Reading a Nanobody Interface, One Change at a Time

The target is a cytidyltransferase-like domain-containing protein from the Patescibacteria group, possibly one domain of a longer chain. The binder is a nanobody, a single antibody domain that makes contact mainly through three loops, CDR1, CDR2 and CDR3. Residues are numbered sequentially along each chain as shown.

Target sequence: MTTVLAFGTFDAFHHGHEFFLASANKLGDRLVVGVARDAHILALKGRLPVQNERERLASLRDHPMVAKAVLCDERLGTYEILNVVQPDIIAIGHDQDALRMDLKRWLTETGRSIRMEQIAIYD

Starting binder sequence: QVQLVETGGGLVQPGGSLRLSCTASGFTFSKYFMTWYRQAPGKQRELVAVITSGIGIPNYTDSVRGRFTISRDNTKNMVYLQMNSLKPEDTAVYYCNVNGSDSWGQGTQVTVSS

This is the structural model for those sequences.
Amino acid sequence: MTTVLAFGTFDAFHHGHEFFLASANKLGDRLVVGVARDAHILALKGRLPVQNERERLASLRDHPMVAKAVLCDERLGTYEILNVVQPDIIAIGHDQDALRMDLKRWLTETGRSIRMEQIAIYD
Amino acid sequence: QVQLVETGGGLVQPGGSLRLSCTASGFTFSKYFMTWYRQAPGKQRELVAVITSGIGIPNYTDSVRGRFTISRDNTKNMVYLQMNSLKPEDTAVYYCNVNGSDSWGQGTQVTVSS
């Protein structure tokens, strides 16, 4: 069984999110989604999503392609979600360069190797 | 067990100032982001300010940016909210919280009215 982990905010679910999840779902047998926390979004972007983190989490848990949805770690950069989920593949969105770079840093520092796949731009 | 105690609320006139305090316990305070939320009557609780871990970098929603200042004192396990240029729309119960917790204090009432 191949487990795929994807990350995102998933605010006000739209066609771009649908394409991303569908593309990530094709990479394996089981899709797990890590949902960004409100405090992190405010700290990094200076604004909040329209839906709070519990609403966004609930929306994804109802999605037929999502096997499991969880909130991301309480502290940025800890990636304990990787220990809990143990994904075979991490799906990276086209607009997630900062995540990709930080994940590479973390994997190098911890001596771990997890396959990362970049998802094409929604058209 | 996370415990949060908010103080410093009160009645002030428009244009006035208040300083809210929050005493936190039950977690390693300096390692977590701290937040302020508010809840006006009939509305959902909304996040208005965050301060990152350690010495802390603040950020704010547009509704309070430039008027409110969040700060922390890691030696006292306290987070503060300095509220200046208060408006009637700032009337709410204010709560501090720690990122990742569903534990809430009783909050502190802020009323901006003549």

The chemical problem was a mixed surface. The target offered a greasy patch (A39, L42, A43, L48, L76) beside charged and polar groups (R37, D38, H40, R54, E74, R75). A binder had to fill the first without stranding the second.

In the starting design, binder F33, L47, V50 and T61 covered the greasy patch. Binder N59 hydrogen-bonded to the backbone of target L42 and A43, and binder R65 to that of G46. Binder N99 hydrogen-bonded to the H40 side chain and the E74 backbone, while Y32 lay against E74 and R75. Binder D102 formed a salt bridge with R54, and K31 sat near R75, a like charge.

Everything below, structures and outcomes alike, was computed by modelling the complex and judging its interface; nothing was measured. Whether any of these designs really binds is unknown. Each variant was compared with the current lead, which at first was the starting design.

1. The first variant carried K31F + N59L, in CDR1 and CDR2. From what the model says, this pair likely diminishes binding, and by a large margin, so the starting design stayed the current lead. K31 had been near target R75, and N59 had held the backbone of L42 and A43. The model found no reliable placement for the variant, so no new contacts can be read. Leucine has no polar group to replace the amide's hydrogen bonds, which may have contributed, but the two changes were not separated.

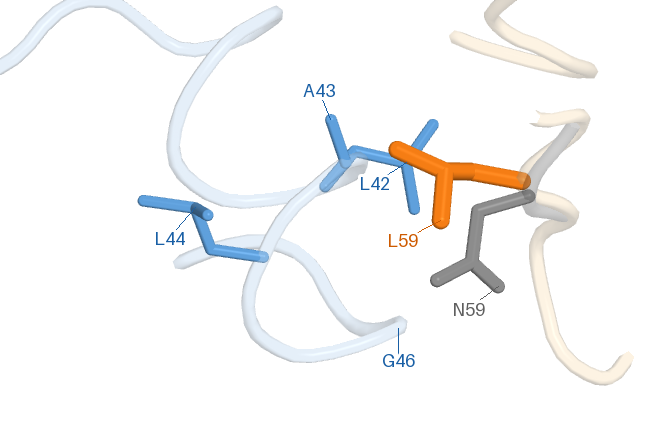
N59L, with the old side chain in gray, the new one in orange and target L42, A43, L44 and G46 in blue, the variant laid onto the earlier design's pose. Dashes in these pictures mark polar contacts in a single prediction; only those that persist from model to model count as bonds in the text.

2. The next variant carried Y32F + N99W, in CDR1 and CDR3. For binding to the target, the pair was predicted to be severely harmful, and the current lead was unchanged. Y32 had rested on target E74 and R75; N99 had touched A39 and hydrogen-bonded to H40 and the E74 backbone. No dependable pose emerged to show what replaced these contacts. Tryptophan is far bulkier than asparagine and lacks its amide, a plausible source of trouble, though this pair alone could not assign the blame.

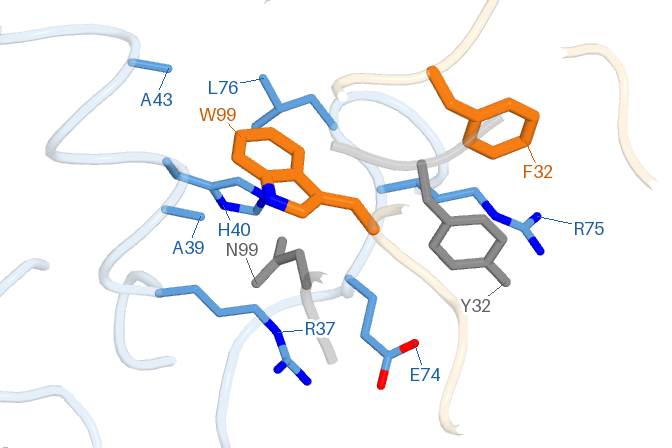
Y32F and N99W, with target R37, A39, H40, A43, E74, R75 and L76.

3. This variant carried T35L + G100D, in CDR1 and CDR3. With these changes, the binder was predicted to hold the target much less firmly, and the current lead stayed in place. Both original residues were minor players: T35 grazed target A39, and G100 grazed R37 and E74. The variant's placement was too uncertain to interpret. Aspartate brought a negative charge close to where E74 already supplied one, so repulsion is a reasonable suspicion, with T35L's share unknown.

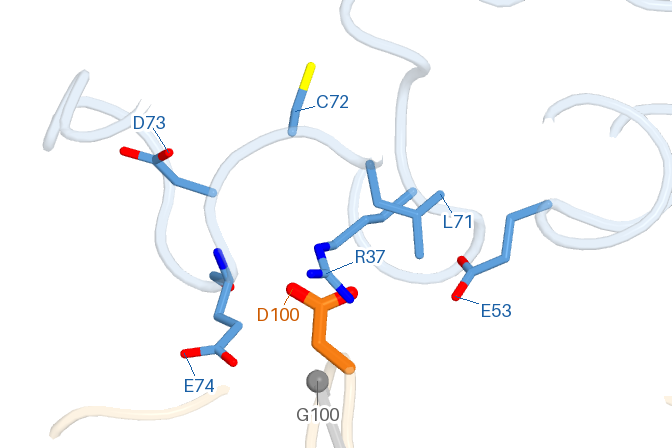
G100D, with target R37, E53, L71, C72, D73 and E74, the variant laid onto the earlier design's pose.

4. Here a single CDR2 residue was altered: V50K. From what the model says, V50K likely diminishes binding, again by a large margin, and was not carried forward. V50 had sat against target L42 and A43, in the greasy part of the site. The model gave no trustworthy position for K50. A long, charged side chain probably suits that nonpolar spot poorly, whereas valine is compact and has no charge to bury.

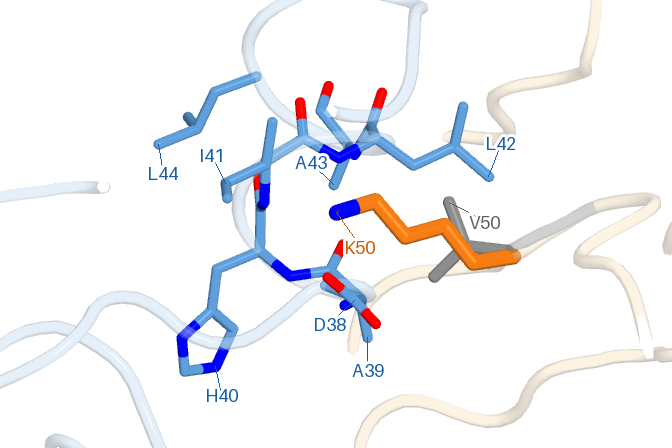
V50K, with target D38, A39, H40, I41, L42, A43 and L44, the variant laid onto the earlier design's pose.

5. This variant joined P58A in CDR2 to D102E in CDR3. For binding to the target, the pair was predicted to be beneficial, and it became the current lead. P58 had no steady contact with the target, and neither did A58. D102 had formed a salt bridge with target R54; E102, one carbon unit longer, made only slight contact there. The contacts therefore do not explain the gain, and the two changes were not tested apart. The salt bridge was evidently not essential to a better prediction.

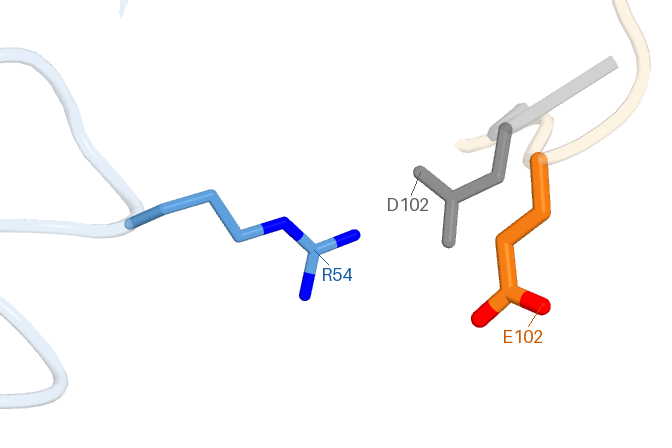
D102E, with target R54.

6. Built on that lead, the next variant carried I55A in CDR2. With I55A, the binder was predicted to hold the target about as firmly, so the current lead kept its isoleucine. Neither I55 nor A55 made steady contact with the target. Trimming a large greasy side chain to a methyl group would be expected to matter little to the interface where the target is out of reach, and the prediction agreed.

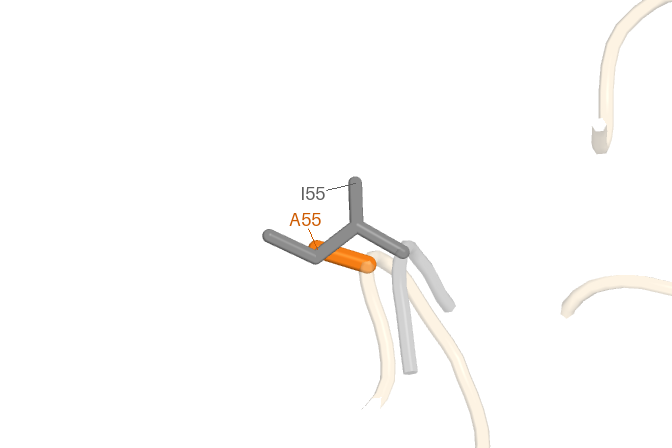
I55A, with no target residue close enough to be drawn.

7. This variant carried K31D + G100Y, in CDR1 and CDR3. From what the model says, the pair likely diminishes binding, by a large margin, and the current lead did not change. K31 had only grazed target R75, while D31 formed a salt bridge with it. Y100 still made only slight contact with R37, and the glycine's light touch on E74 was gone. Binder N99 stopped resting on A39, and its backbone hydrogen-bonded to R37 instead. One attractive new charge pair did not rescue the variant; tyrosine's bulk may have disturbed the CDR3 loop, but the contacts do not settle it.

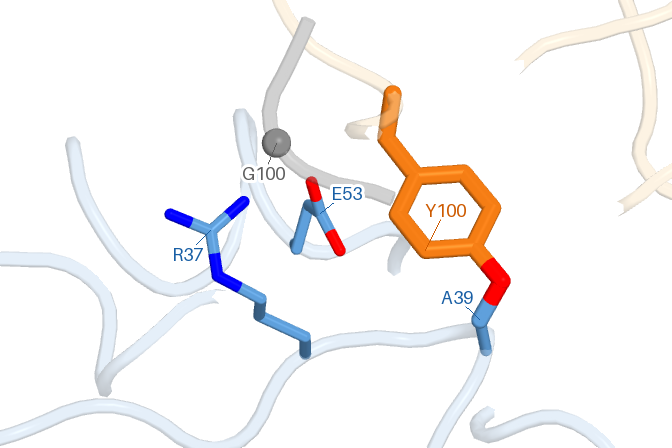
G100Y, with target R37, A39 and E53, the old binder laid onto the new pose.

8. Next came G56S, a single change in CDR2. For binding to the target, G56S was predicted to be beneficial, and it joined P58A and D102E in the current lead. Neither G56 nor S56 had steady contact with the target. The differences appeared elsewhere: binder K31 now lay against R75, Y32 hydrogen-bonded to E74, and N99 rested on R37 rather than A39. These contacts may account for the gain, but how a small hydroxyl-bearing residue at a distance would bring them about is not clear from the model.

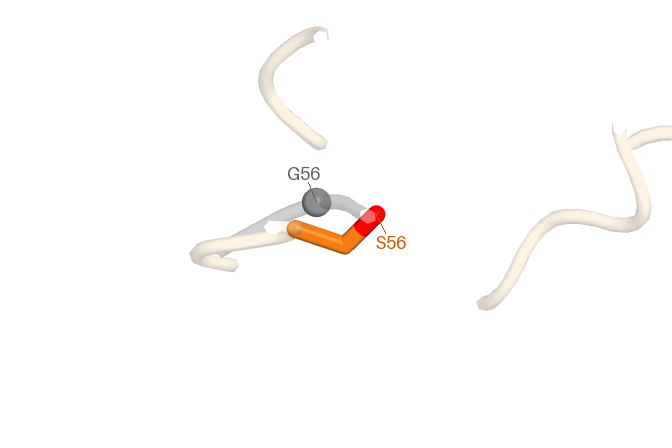
G56S, with no target residue close enough to be drawn.

9. This variant carried T35S + N59D, in CDR1 and CDR2. With both changes, the binder was predicted to hold the target much less firmly, and the current lead stood. T35 had only brushed target A39. N59 had hydrogen-bonded to the backbone of L42 and A43 and lain against L42. The modelled complex was too unsettled to show new contacts. Aspartate nearly matches asparagine in size but swaps a neutral amide for a negative charge, which may have cost those bonds.

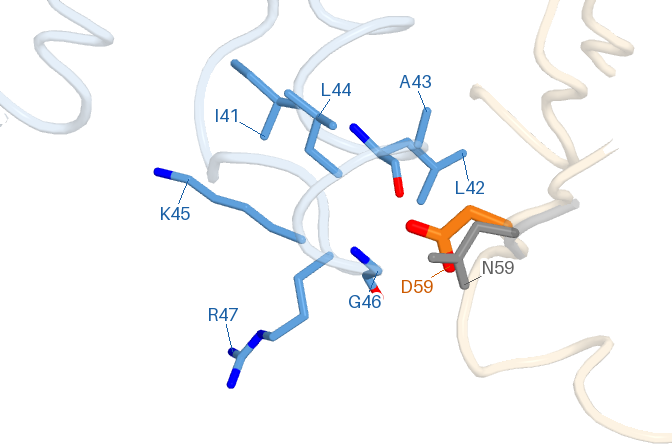
N59D, with target I41, L42, A43, L44, K45, G46 and R47, the variant laid onto the earlier design's pose.

10. N59D was then tried alone, with T35 left in place. From what the model says, N59D likely diminishes binding, by a large margin, and the current lead was retained. The residue lost was the same CDR2 asparagine, bonded to the backbone of target L42 and A43. Again, no firm pose was available for D59. This isolated the point: N59D was enough for a large predicted loss without T35S, consistent with a need for the neutral amide.

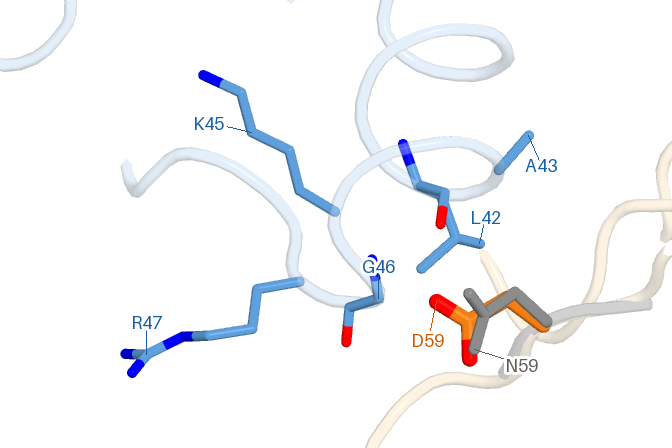
N59D as a single change, with target L42, A43, K45, G46 and R47, the variant laid onto the earlier design's pose.

11. N99W was likewise tested by itself in CDR3. For binding to the target, N99W was predicted to be severely harmful, and N99 stayed in the current lead. That asparagine lay against target R37 and E74 while hydrogen-bonding to H40 and the E74 backbone. The model could not place W99 with any assurance. A large aromatic ring probably cannot take over the work of a small amide here, and this variant showed that Y32F was not required for the loss.

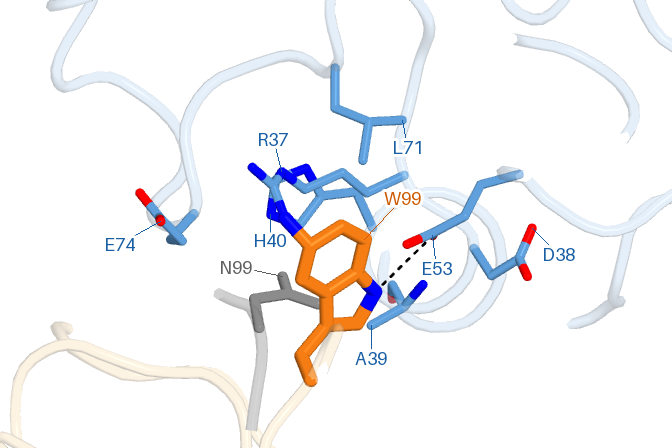
N99W, with target R37, D38, A39, H40, E53, L71 and E74.

12. G100D also returned alone, in CDR3. With G100D, the binder was predicted to hold the target much less firmly, so glycine remained in the current lead. This time the complex could be read. D100 sat near target E74, negative beside negative. Binder K31 lost its contacts with R75, and Y32 lost its hydrogen bond to E74. New contacts, from binder Q44 to N52 and from L47 to A39, did not compensate. Charge repulsion at E74 is the likeliest reason.

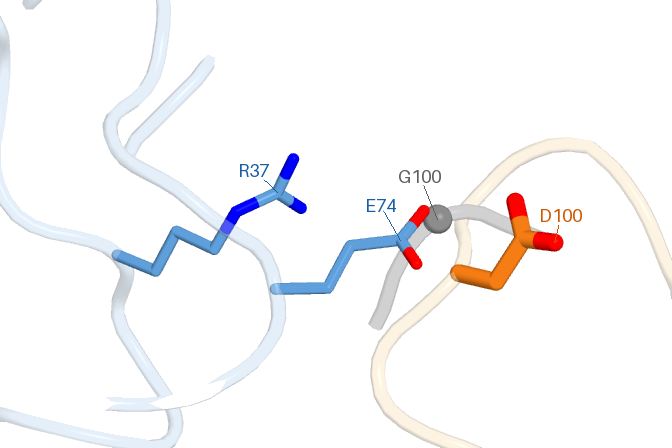
G100D as a single change, with target R37 and E74.

13. This variant changed two neighbors in CDR1: Y32W + F33P. From what the model says, the pair likely diminishes binding, by a large margin, and was set aside. Y32 had hydrogen-bonded to target E74 and rested on R75; F33 had filled the space by H40, A43 and L76. No usable pose showed their replacements at work. Proline gives up the aromatic ring and stiffens the backbone, either of which could hurt, but Y32W changed at the same time.

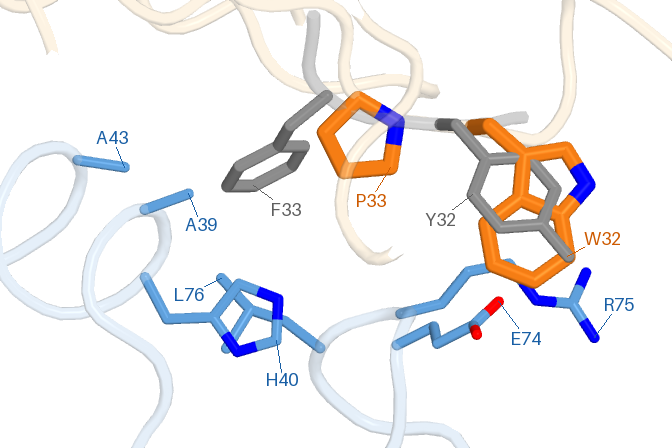
Y32W and F33P, with target A39, H40, A43, E74, R75 and L76.

14. Two adjacent CDR3 residues changed here: N99E + G100A. For binding to the target, the pair was predicted to be harmful, plainly though not drastically, and the current lead held. E99 kept a hydrogen bond to target H40, lay against R75 and bonded to the L76 backbone, but lost N99's bond to the E74 backbone. A100 rested on R37 and E74 and gained a backbone-to-backbone bond with E74. Meanwhile K31 lost R75, Y32 lost its bond to E74, and binder E102 came near E74, a like charge. The lost CDR1 contacts may have outweighed the gains.

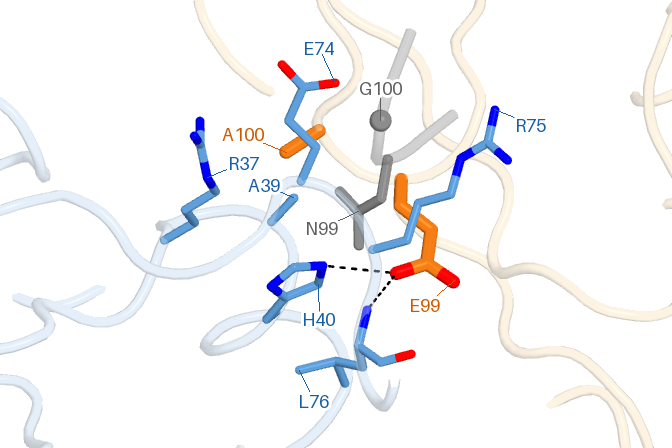
N99E and G100A, with target R37, A39, H40, E74, R75 and L76, the old binder laid onto the new pose.

15. Back in CDR1, this variant carried Y32F + F33Y, which moved one hydroxyl between neighbors. With the pair, the binder was predicted to hold the target much less firmly, and the current lead was kept. Y32 had bonded to target E74, and F33 had nestled against H40, A43 and L76. The variant's pose was unreliable. Phenylalanine at 32 has no hydroxyl to bond with E74, and tyrosine at 33 puts a polar group in a mostly greasy setting; either may matter.

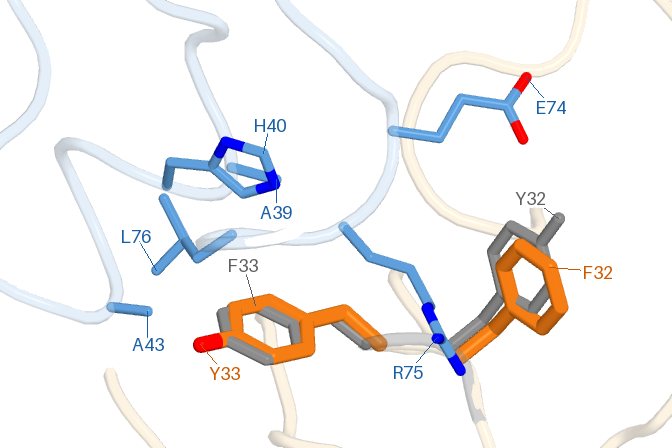
Y32F and F33Y, with target A39, H40, A43, E74, R75 and L76.

16. V50F tested a larger greasy residue in CDR2. From what the model says, V50F likely diminishes binding, by a large margin, and valine stayed in the current lead. V50 had rested on target L42 and A43. F50 could not be placed convincingly. Since phenylalanine is nonpolar too, greasiness alone was evidently not enough; its greater size is the probable problem.

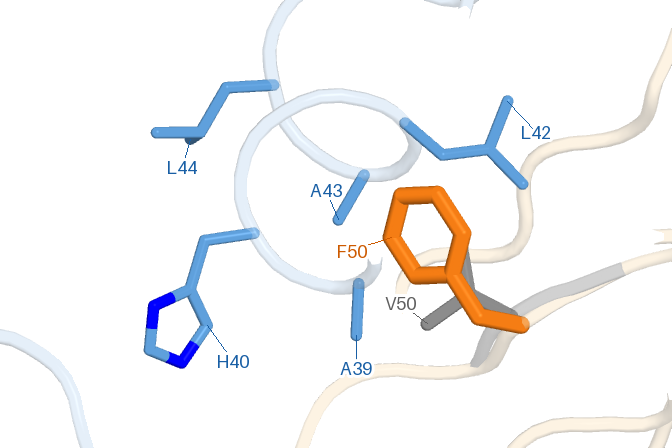
V50F, with target A39, H40, L42, A43 and L44, the variant laid onto the earlier design's pose.

17. N59T offered CDR2 a smaller, uncharged polar residue. For binding to the target, N59T was predicted to be severely harmful, and the current lead kept N59. The asparagine's bonds to the backbone of target L42 and A43, and its contact with L42, had no readable successor, because the model reached no settled pose. Threonine is polar but shorter and has no amide, so polarity by itself probably does not meet the need.

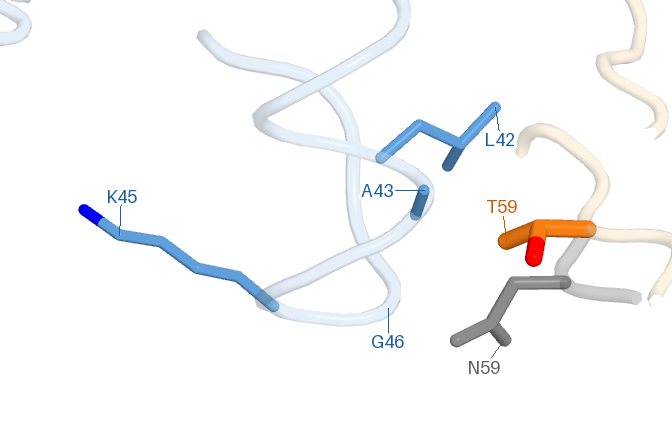
N59T, with target L42, A43, K45 and G46.

18. This variant carried Y32F + F33N in CDR1. With these changes, the binder was predicted to hold the target much less firmly, and neither was adopted. Y32's hydrogen bond to target E74 and F33's contacts with H40, A43 and L76 were both at stake, and the model offered no solid picture of what followed. Asparagine is smaller and more polar than phenylalanine, probably a poor filler for that pocket, though Y32F could also have contributed.

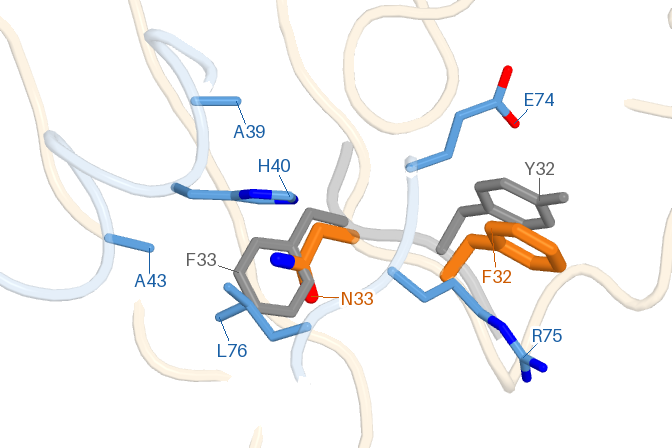
Y32F and F33N, with target A39, H40, A43, E74, R75 and L76.

19. This variant carried Y32W + G100A, in CDR1 and CDR3. From what the model says, the pair likely diminishes binding, by a large margin, and the current lead was unchanged. Y32 had bonded to target E74 and lain against R75; G100 had only skimmed R37 and E74. No credible pose was obtained. Tryptophan keeps an aromatic surface but lacks tyrosine's hydroxyl, which may have cost the E74 bond. The variant does not show which change did the damage.

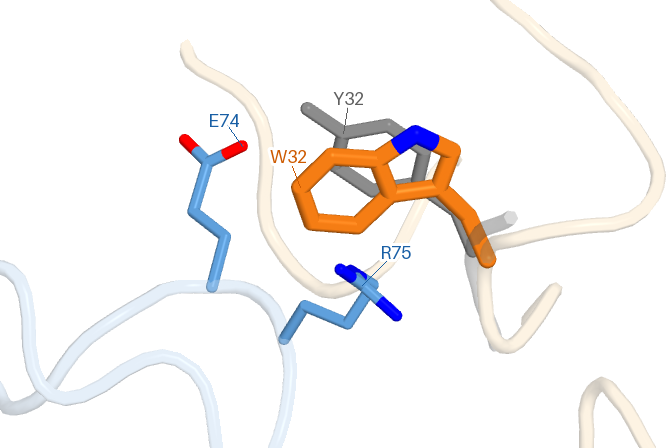
Y32W, with target E74 and R75.

The best design overall was therefore the starting nanobody with P58A + D102E + G56S. It was predicted to be far better than the start.

Final binder sequence: QVQLVETGGGLVQPGGSLRLSCTASGFTFSKYFMTWYRQAPGKQRELVAVITSGISIANYTDSVRGRFTISRDNTKNMVYLQMNSLKPEDTAVYYCNVNGSESWGQGTQVTVSS

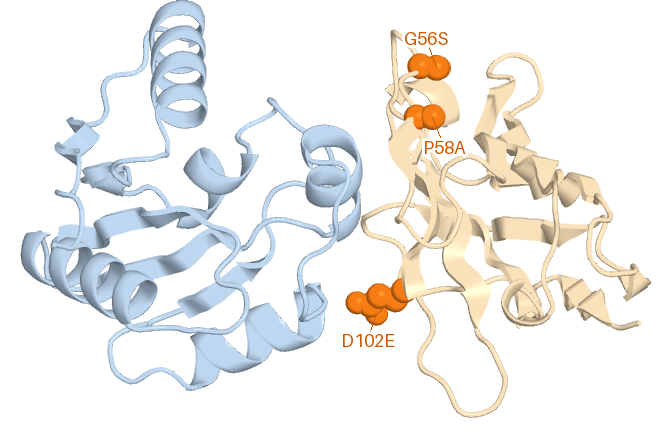
The whole final complex, with the target in pale blue, the binder in pale orange and the side chains that differ from the start as orange spheres.

What does this target want from a binder? The predictions favor a compact, nonpolar residue at binder position 50, against target L42 and A43; lysine and phenylalanine each failed there alone. At position 59 they favor asparagine, whose side chain bonds to the backbone of the same two residues. Aspartate and threonine each failed there alone, and leucine failed in a pair.

In CDR3, the predictions favor asparagine at 99, reaching H40 and the E74 backbone. Tryptophan alone was severely harmful, while glutamate, tested with G100A, was less so. Glycine is favored at 100. Added negative charge near E74 is best avoided, as G100D showed alone; tyrosine and alanine there were tried only in losing pairs.

In CDR1, tyrosine at 32, facing E74 and R75, and phenylalanine at 33, against H40, A43 and L76, look worth keeping. That advice is more tentative, because neither was ever changed alone. Binder L47, T61 and R65 also contributed contacts but were never tested.

Finally, both predicted gains came from changes without stronger direct contacts of their own. The predictions favor leaving the well-fitted core alone and exploring its edges, such as positions 56, 58 and 102, while accepting that the contacts may not explain why a change there helps.